# Fitting an antibody to a helix-turn-helix regulator

A protein surface that mixes greasy side chains with small polar ones poses a double problem: a binder must cover the first kind without stranding the hydrogen-bonding groups of the second. Here that surface belongs to a helix-turn-helix transcriptional regulator from Mediterraneibacter faecis, and the binder is an antibody Fv.

Target: MHPITCNEPFFNTLKKKHITQYQLINQYHVSAGQLSRMRSNTHISTHTIDMLCNILDCQIDEILCFYKSN

Starting antibody: VH: QVQLVQSGAEVKKPGSSVKVSCKASGGSFRDNAYSWVRQAPGQGLEWMGGIVPIVNYANYAQKFQGRVTITADESTSTAYMELSSLRSEDTAVYYCARNVYTLKGKYFDVWGKGTTVTVSS VL: QSVLTQPPSVSAAPGQKVTISCSGSSSNIGDLGVSWYQQLPGTAPKLLIYDNNKRPSGIPDRFSGSKSGTSATLGITGLQTGDEADYYCGTEDSSDDDYFVFGGGTKLTVL

The two are predicted to dock like this:
């Protein structure tokens, strides 16, 4: 069982939409601390998910994934 | 060049709310982000929350979650902070400040002069 | 109690050097940039240092910043009576969404 989420879709979505982390910081004011949490694949709030979905014009499954173990 | 002009002092009773304004001039309001920081008499600085107008997004320190609302009005270049259910320990000077973001983090490069809020019965 | 620990006060004579420390953790000072603010009596804070060691325009080079591990230091040389103020460190914390924390502040007295 894999009860935790993963943030890999977020980074793939950035590549697909041609948005850099530099652009997220400078244009959209996503903080260095928030990006550090996304890279470490740790818990993120629904508040942060809402913000990122609006910035990227995407759905939640383009930010994070959930999977179960066998 | 950017200046932040805050509303005047307020005297409030416990249980009421206060709404402080912060008008920005000398730059593009929506391209900047803003924070609210308070300082009780004889105490240190305390970050309350902030807003990013371009994405219409506000975030709050956990201590104030549920009592504080931060908004922005792009047509008047003004940010607002409203604090509800006031208590005597909310007596403080309330500052607005402009956020700057870098690859290393954020900091506050421009500050308003502060708005004194006094909560007394 | 502040997450970032500063000495409550420091003092030194005019012309001398003083340092002010700011101790934090791996999730804040250890991971993210530190800024320093001067608050003269009765005034709003003013940015002195950002991104650990950078000075904004108009801040003299006798103000300096550094960081080692989870600790940051503000250095002030050539002390003047006008430097008498409260000094605050601040940083983000990567354990919280878009959160910012200040140190408890240090009162500098120039004797």
């Amino acid at each position: 069982m894999h009860p935790i989420t993963c943030n890999e879709p977020f980074f793939n979505t950035l590549k697909k939409k041609h948005i850099t982390q530099y652009q997220l910081i400078n244009q959209y004011h996503v903080s260095a601390g928030q990006l550090s949490r996304m890279r470490s694949n740790t818990h993120i709030s629904t508040h942060t998910i809402d913000m990122l979905c609006n910035i990227l014009d995407c759905q939640i499954d383009e930010i994070l994934c959930f999977y179960k173990s066998n | 060049q950017v200046q932040l002009v805050q509303s005047g002092a307020e005297v409030k009773k416990p249980g009421s709310s206060v709404k402080v304004s912060c008008k920005a001039s000398g730059g593009s309001f929506r391209d900047n982000a803003y924070s609210w920081v308070r300082q009780a008499p004889g105490q240190g600085l305390e970050w309350m929350g902030g807003i990013v107008p371009i994405v219409n997004y506000a975030n709050y320190a956990q201590k104030f979650q549920g009592r504080v609302t931060i908004t922005a009005d792009e047509s008047t270049s003004t940010a607002y902070m409203e604090l509800s259910s006031l208590r005597s320990e909310d007596t403080a000077v309330y500052y607005c400040a402009r956020n700057v973001y870098t690859l290393k983090g954020k900091y506050f490069d421009v500050w308003g002069k502060g708005t004194t809020v006094t909560v007394s019965s | 109690q502040s997450v970032l620990t500063q000495p409550p006060s420091v003092s030194a004579a005019p012309g001398q050097k003083v340092t002010i420390s700011c101790s934090g953790s791996s999730s804040n000072i250890g991971d993210l940039g530190v800024s320093w603010y001067q608050q003269l009596p009765g005034t709003a804070p003013k940015l002195l240092i950002y991104d650990n060691n950078k000075r904004p325009s108009g801040i003299p080079d006798r103000f300096s910043g550094s960081k080692s591990g989870t600790s940051a230091t503000l250095g002030i040389t050539g002390l003047q009576t006008g430097d008498e103020a409260d000094y605050y460190c601040g940083t983000e914390d990567s354990s919280d969404d878009d959160y910012f924390v200040f140190g408890g502040g240090t009162k500098l007295t120039v004797l």

None of these antibodies has been made or assayed, so every structure and binding effect is a prediction.

H: and L: mark the heavy and light chains, each numbered sequentially; residues without a prefix are the target's. Each step alters the template, meaning the best design so far.

## Step 1: H:Tyr101→His + L:Ser94→Arg + L:Asp96→Glu

Q: Do these substitutions tend to improve or spoil binding?

A: They are predicted to improve it, and become the template. In CDR-H3, H:His101 keeps the tyrosine's contacts with His29 and Ser31 and adds a hydrogen bond to the His29 backbone. In CDR-L3, L:Arg94 keeps serine's backbone bond to Arg37, now also lying against that residue and bonding to Ser36. Position L:96 still only grazes Arg37. The credit cannot be divided.

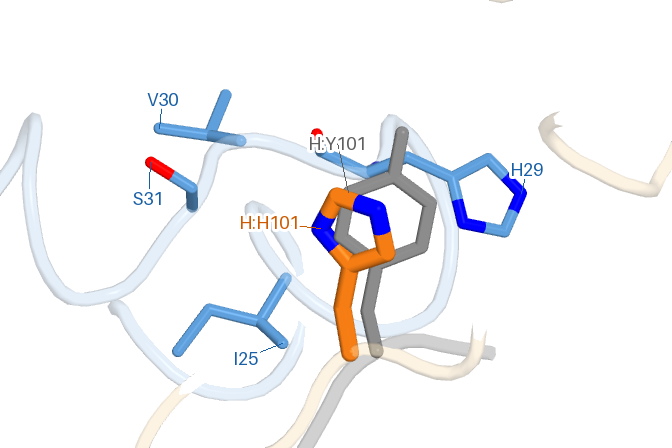
H:Tyr101→His near His29 and Ser31, with the old side chain gray, the new one orange and the target's residues blue. These views use one predicted model apiece and draw its polar contacts as dashes; only those that persist from model to model count as bonds in the text.

## Step 2: L:Glu92→Asn

Q: Is this harmful or helpful?

A: Very harmful, apparently: no reliable complex is predicted. The template's CDR-L3 glutamate hydrogen-bonds to Ser31 and the backbone of Ala32 and Gly33. Backbone NH groups at the start of a helix welcome a carboxylate, and asparagine probably lacks the necessary charge and reach.

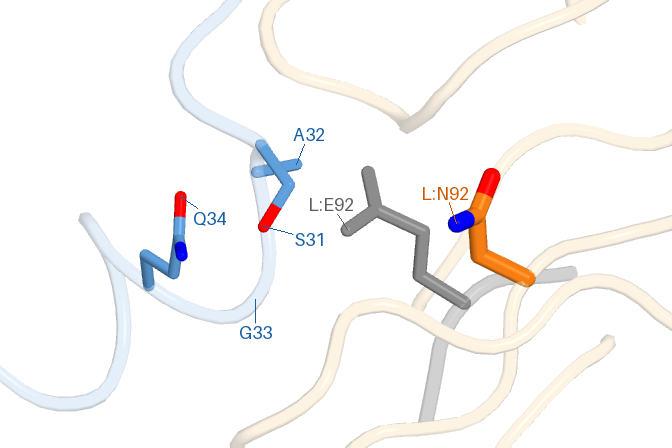
L:Glu92→Asn beside Ser31, Ala32 and Gly33.

## Step 3: H:Val55→Tyr + H:Asn59→His + L:Glu92→Met

Q: What is the predicted consequence for binding?

A: Decline. It is steep, leaving no credible pose. In the template's CDR-H2, H:Val55 nestles against Tyr28, Met51 and Ile55, while H:Asn59 brushes His47. Losing the L:Glu92 carboxylate could suffice, so the heavy-chain substitutions cannot be judged.

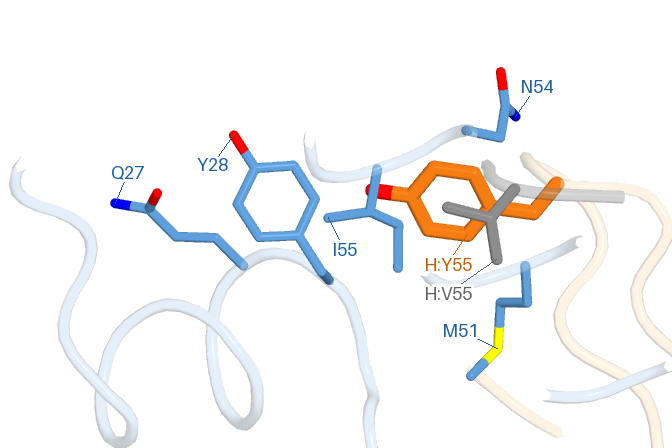
H:Val55→Tyr near Tyr28, Met51 and Ile55.

## Step 4: H:Leu103→Arg + L:Arg94→Glu + L:Ser95→Thr

Q: Does this trio strengthen or weaken binding?

A: It weakens predicted binding. H:Arg103 keeps leucine's contact with Ile25 but loses Tyr22. L:Glu94 preserves the hydrogen bonds yet no longer rests against Arg37, despite their opposite charges. Position L:95 stays marginal, and L:Glu92 loses its bond to Ala32.

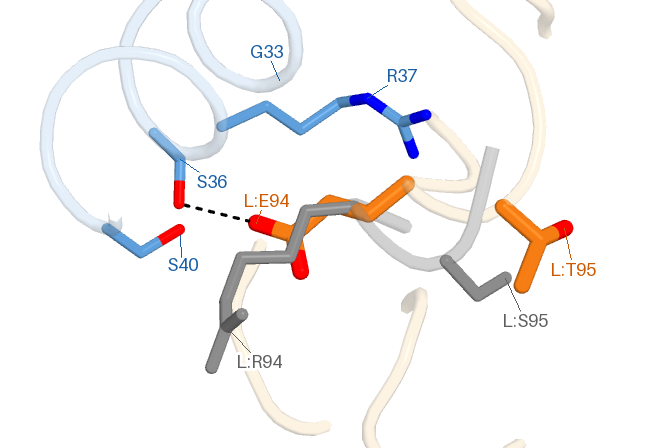
L:Arg94→Glu + L:Ser95→Thr near Ser36 and Arg37.

## Step 5: H:Ile54→Leu

Q: Does this help or hurt?

A: Neither, the prediction suggests, so the template stands. Isoleucine skims Gln27, whereas leucine settles against Tyr28. Leucine suits an aromatic neighbor, but this contact alone brings no clear gain.

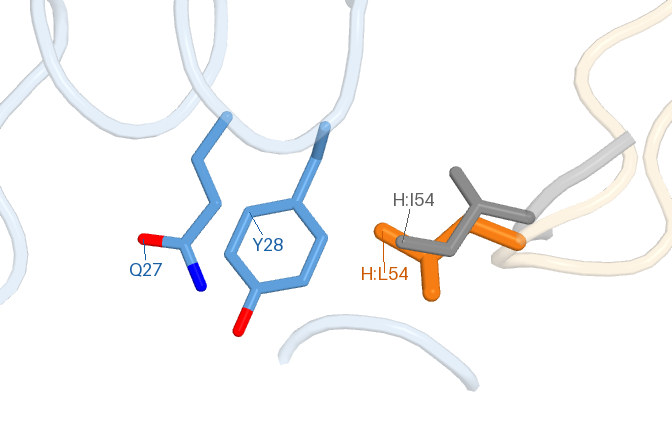
H:Ile54→Leu beside Gln27 and Tyr28.

## Step 6: L:Glu92→His

Q: What verdict describes the expected effect on binding?

A: Decline. It is severe, with no dependable docked structure. Histidine can form hydrogen bonds, but its mostly neutral ring seems a poor stand-in for a carboxylate at Ser31, Ala32 and Gly33.

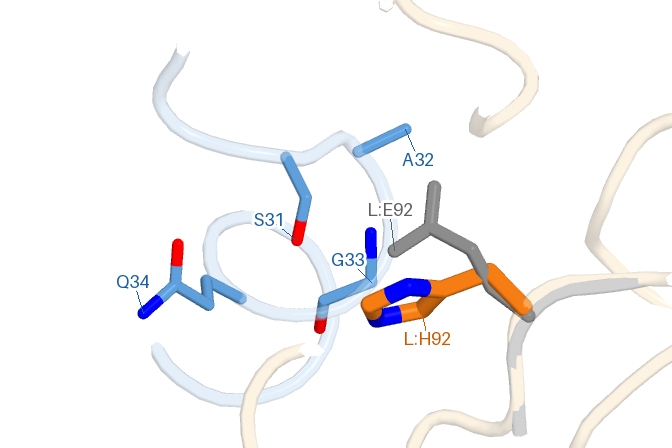
L:Glu92→His near Ser31, Ala32 and Gly33, with the variant laid onto the template's pose.

## Step 7: H:Val55→Ser + L:Asp31→Tyr + L:Asp97→Arg

Q: Is binding likely to improve or suffer?

A: It is predicted to suffer badly, and the antibody finds no convincing placement. The substitutions remove valine's hydrophobic contact, the CDR-L1 aspartate that bonds to Ser36, and the CDR-L3 aspartate that bonds to Ser45 and Thr48. Any of these could matter.

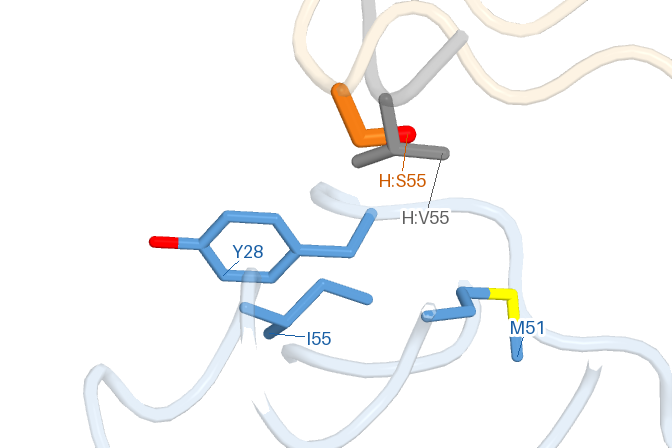
H:Val55→Ser near Tyr28, Met51 and Ile55.

## Step 8: H:Asp31→Thr

Q: Is threonine harmful or helpful here?

A: Neither, by prediction, and the template is unchanged. This CDR-H1 position bonds to His29 through its backbone, which threonine does equally well. H:Val55 slips off Met51 at no evident cost.

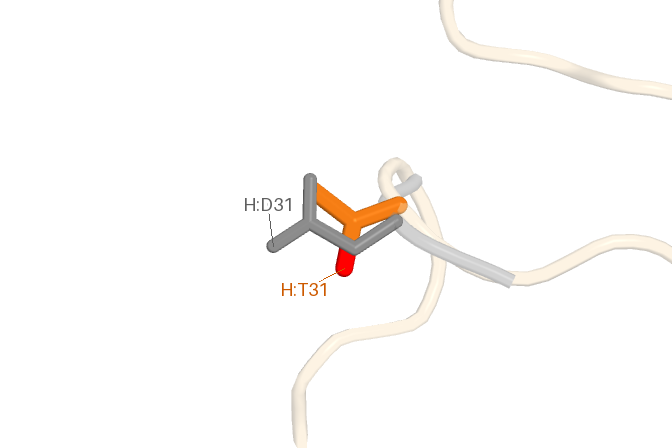
H:Asp31→Thr, with no target residue close enough to be drawn.

## Step 9: H:Ala33→Asn + L:Leu32→Val + L:Asp97→Pro

Q: How would one word sum up the modelled binding effect?

A: Decline. The drop is large, and no trustworthy pose emerges. In the template, H:Ala33 touches His29 and L:Leu32 covers Ala32 and Gly33. Proline cannot reproduce aspartate's side-chain bonds to Ser45 and Thr48 and may distort the loop, though its share of the blame is unknown.

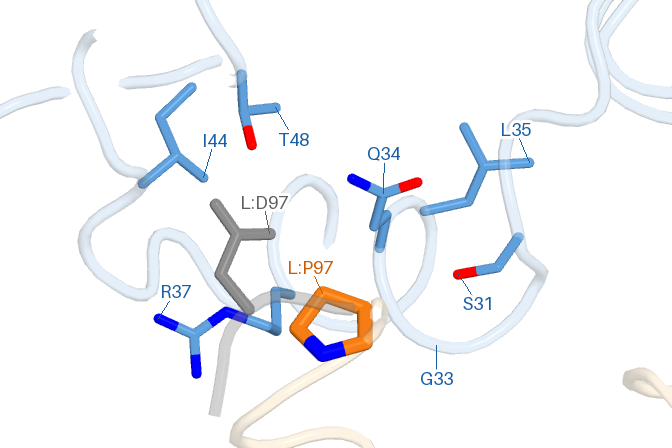
L:Asp97→Pro near Gln34, Arg37 and Thr48, with the variant laid onto the template's pose.

## Step 10: H:Ala33→Ile + H:Asn59→Ile + L:Glu96→Gln

Q: Do these tend to improve or spoil binding?

A: They tend to spoil it in the model. H:Ile33 still meets His29, H:Ile59 gives up a faint contact with His47, and position L:96 stays peripheral. Elsewhere L:Asp97 gains a bond to Gln34, but the bonds from H:Tyr57 to Gln34 and from L:Glu92 to Ala32 vanish, hinting at a shifted fit.

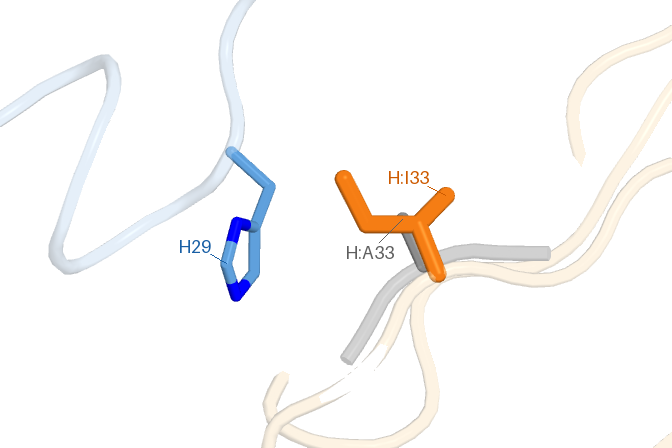
H:Ala33→Ile beside His29.

## Step 11: H:Ala33→Tyr

Q: Is this helpful or harmful?

A: Harmful, according to the prediction. Tyrosine contacts His29 as alanine does, and H:His101 gains a bond to the Val30 backbone, but L:Glu92 again lets go of Ala32. Extra bulk here may nudge the antibody out of position.

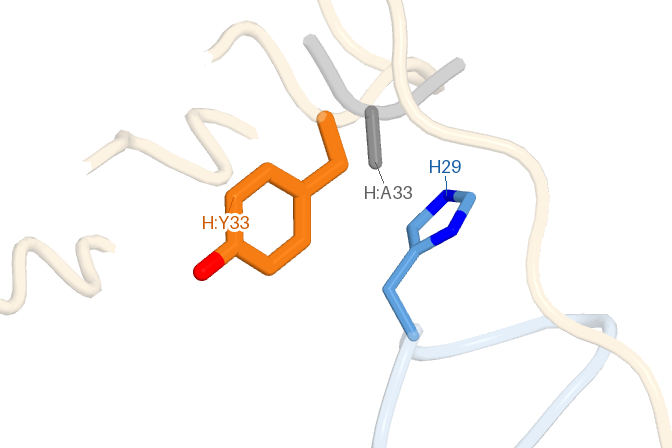
H:Ala33→Tyr beside His29.

## Step 12: H:Leu103→Arg

Q: What change in binding is expected?

A: None. The template stays. Leucine lies against Tyr22 and Ile25, while arginine merely brushes Ile25 and Ala32, so this hydrophobic contact looks dispensable. That points to the light-chain substitutions as the likelier trouble in step 4.

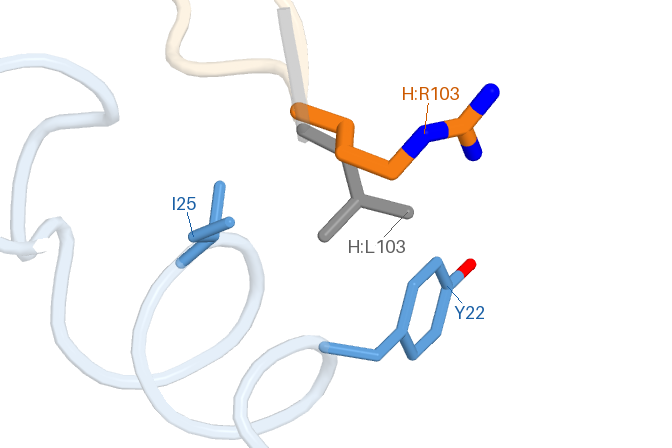
H:Leu103→Arg near Tyr22 and Ile25.

## Step 13: H:Tyr57→Leu + H:His101→Ser + L:Asp97→Lys

Q: Does this combination tend to improve or spoil binding?

A: It spoils it badly in the prediction, which yields no reliable complex. Gone are the tyrosine that covers His47 and Met51 and bonds to Gln34, the histidine against His29, and the carboxylate at Ser45 and Thr48. Lysine near Arg37 may add repulsion, but no cause is isolated.

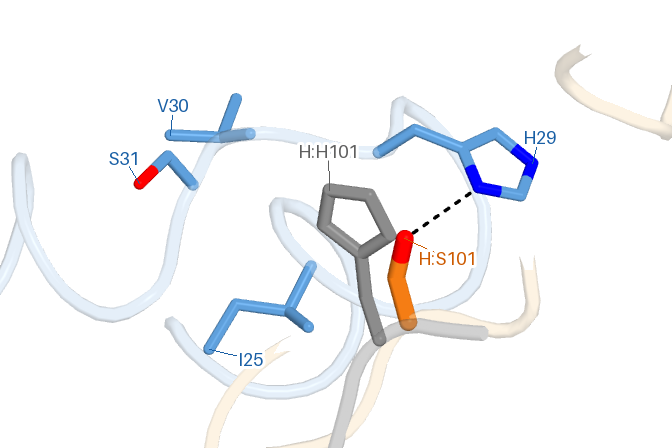
H:His101→Ser near His29 and Ser31.

## Step 14: L:Asp97→Glu

Q: Does this hurt or help?

A: It helps predicted binding and gives a new template. Glutamate keeps the bonds to Ser45 and Thr48 while adding close contact with Arg37, Ile44 and Ser45. The extra methylene probably lets the same charge sit more snugly, outweighing losses such as the H:Tyr57 bond to Gln34.

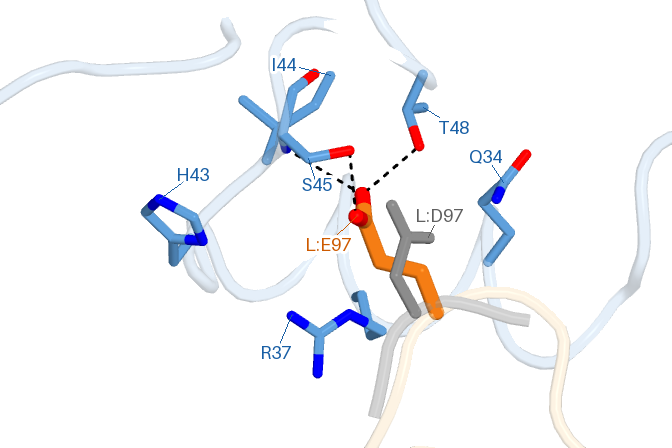
L:Asp97→Glu among Arg37, Ile44, Ser45 and Thr48.

## Step 15: H:Val55→Ile + L:Glu96→Tyr + L:Asp98→Met

Q: Which verdict fits the computed binding effect?

A: Decline. It is a large one, despite new contacts: H:Ile55 adds Met51, and L:Tyr96 reaches His43 and Ser45. L:Met98 loses aspartate's light touch on Ser31 and Gln34, while the bonds from L:Glu92 to Ala32 and from L:Arg94 to Arg37 break. Replacing these acids may unsettle CDR-L3.

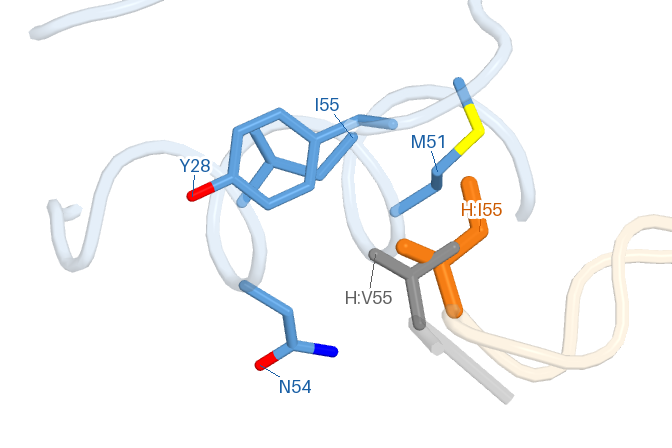
H:Val55→Ile near Tyr28, Met51 and Ile55.

## Step 16: H:Ile54→Leu + H:Val55→Ile + H:Lys106→Tyr

Q: Do these substitutions improve or spoil binding?

A: They are predicted to improve it, and all are carried forward. H:Leu54 meets Tyr28. H:Ile55 extends valine's contacts to Met51 and forms a backbone bond to Asn54. H:Tyr106 rests on Ser31, where lysine has no lasting contact. Since H:Leu54 alone is neutral in step 5, the gain probably needs at least one of the others.

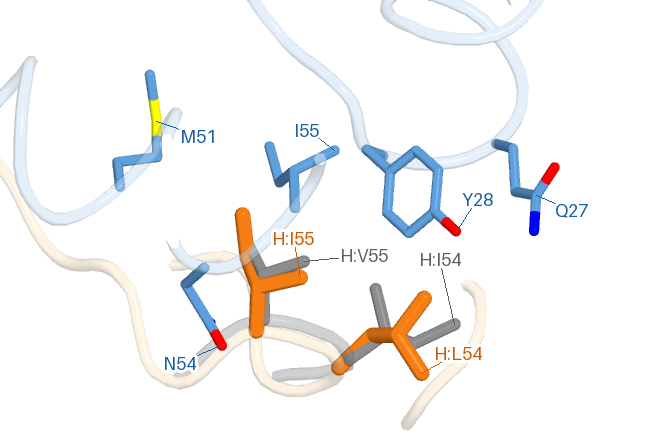
H:Ile54→Leu + H:Val55→Ile near Tyr28, Met51, Asn54 and Ile55.

## Step 17: H:Ile55→Val + H:His101→Phe + L:Glu97→Ser

Q: Is this set harmful or helpful?

A: Very harmful, the model suggests. H:Val55 keeps the hydrophobic contacts but loses the bond to Asn54, and H:Phe101 cannot make histidine's bond to the His29 backbone. L:Ser97, short and uncharged, abandons everything glutamate holds, making it a leading suspect.

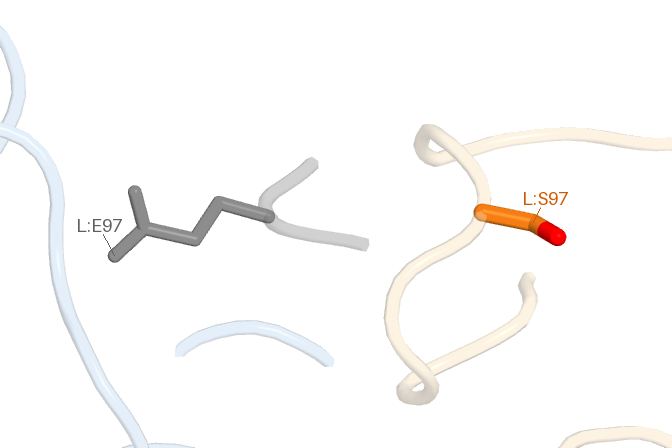
L:Glu97→Ser, with the template laid onto the new pose and no target residue close enough to be drawn.

## Step 18: H:Leu54→Trp + H:Ile55→Thr + L:Arg94→Asn

Q: What happens to predicted binding?

A: Decline. The fall is sharp. H:Trp54 still touches Tyr28, but the more polar H:Thr55 leaves the hydrophobic patch. L:Asn94 keeps Ser36 and some contact with Arg37, losing Gly33 and the backbone bond. H:His101 also loses its bond to His29, and new H:Tyr57 contacts with Asp50 and Asn54 evidently fail to compensate.

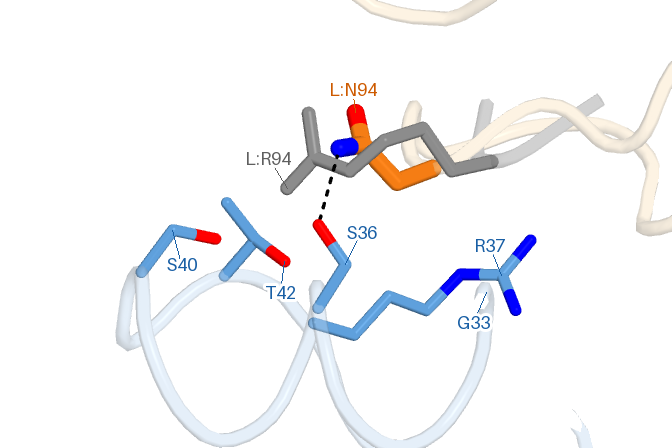
L:Arg94→Asn near Gly33, Ser36 and Arg37.

## What this target wants

The best design is the template from step 16, which also carries the substitutions of steps 1 and 14. It is predicted to bind far better than the starting antibody, with a confidently modelled interface.

Final antibody: VH: QVQLVQSGAEVKKPGSSVKVSCKASGGSFRDNAYSWVRQAPGQGLEWMGGIVPLINYANYAQKFQGRVTITADESTSTAYMELSSLRSEDTAVYYCARNVHTLKGYYFDVWGKGTTVTVSS VL: QSVLTQPPSVSAAPGQKVTISCSGSSSNIGDLGVSWYQQLPGTAPKLLIYDNNKRPSGIPDRFSGSKSGTSATLGITGLQTGDEADYYCGTEDRSEEDYFVFGGGTKLTVL

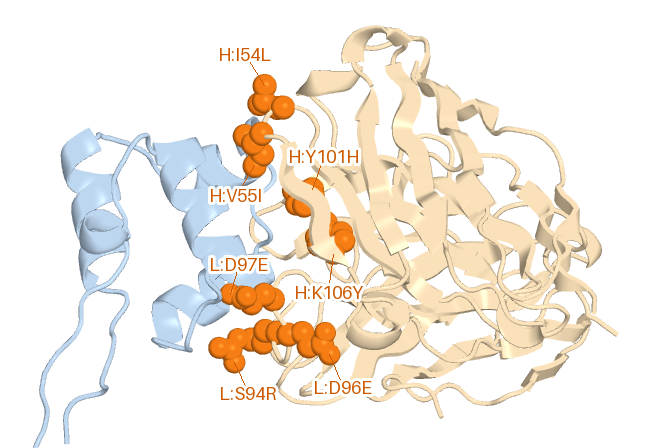
The final complex, with the target pale blue, the antibody pale orange and side chains that differ from the start as orange spheres.

The predictions most clearly favor glutamates in CDR-L3: L:Glu92 for Ser31 and the Ala32 and Gly33 backbone, and L:Glu97 for Ser45 and Thr48, alongside Arg37.

On evidence from combined substitutions, they also favor aliphatic H:Leu54 and H:Ile55 on the patch formed by Tyr28, Met51 and Ile55, a hydrogen-bonding ring at H:101 for His29, tyrosine at H:106 over Ser31, and a long arginine at L:94 along Ser36 and Arg37. H:Tyr57 covers His47 and Met51, though it is never varied alone. Positions H:31 and H:103 appear more forgiving.

The predictions argue against bulk at H:33 and against losing the carboxylate at L:92. More tentatively, they discourage polar side chains at H:55 and non-acidic ones at L:97. Extra contacts do not guarantee better predicted binding, especially when existing hydrogen bonds break to make room.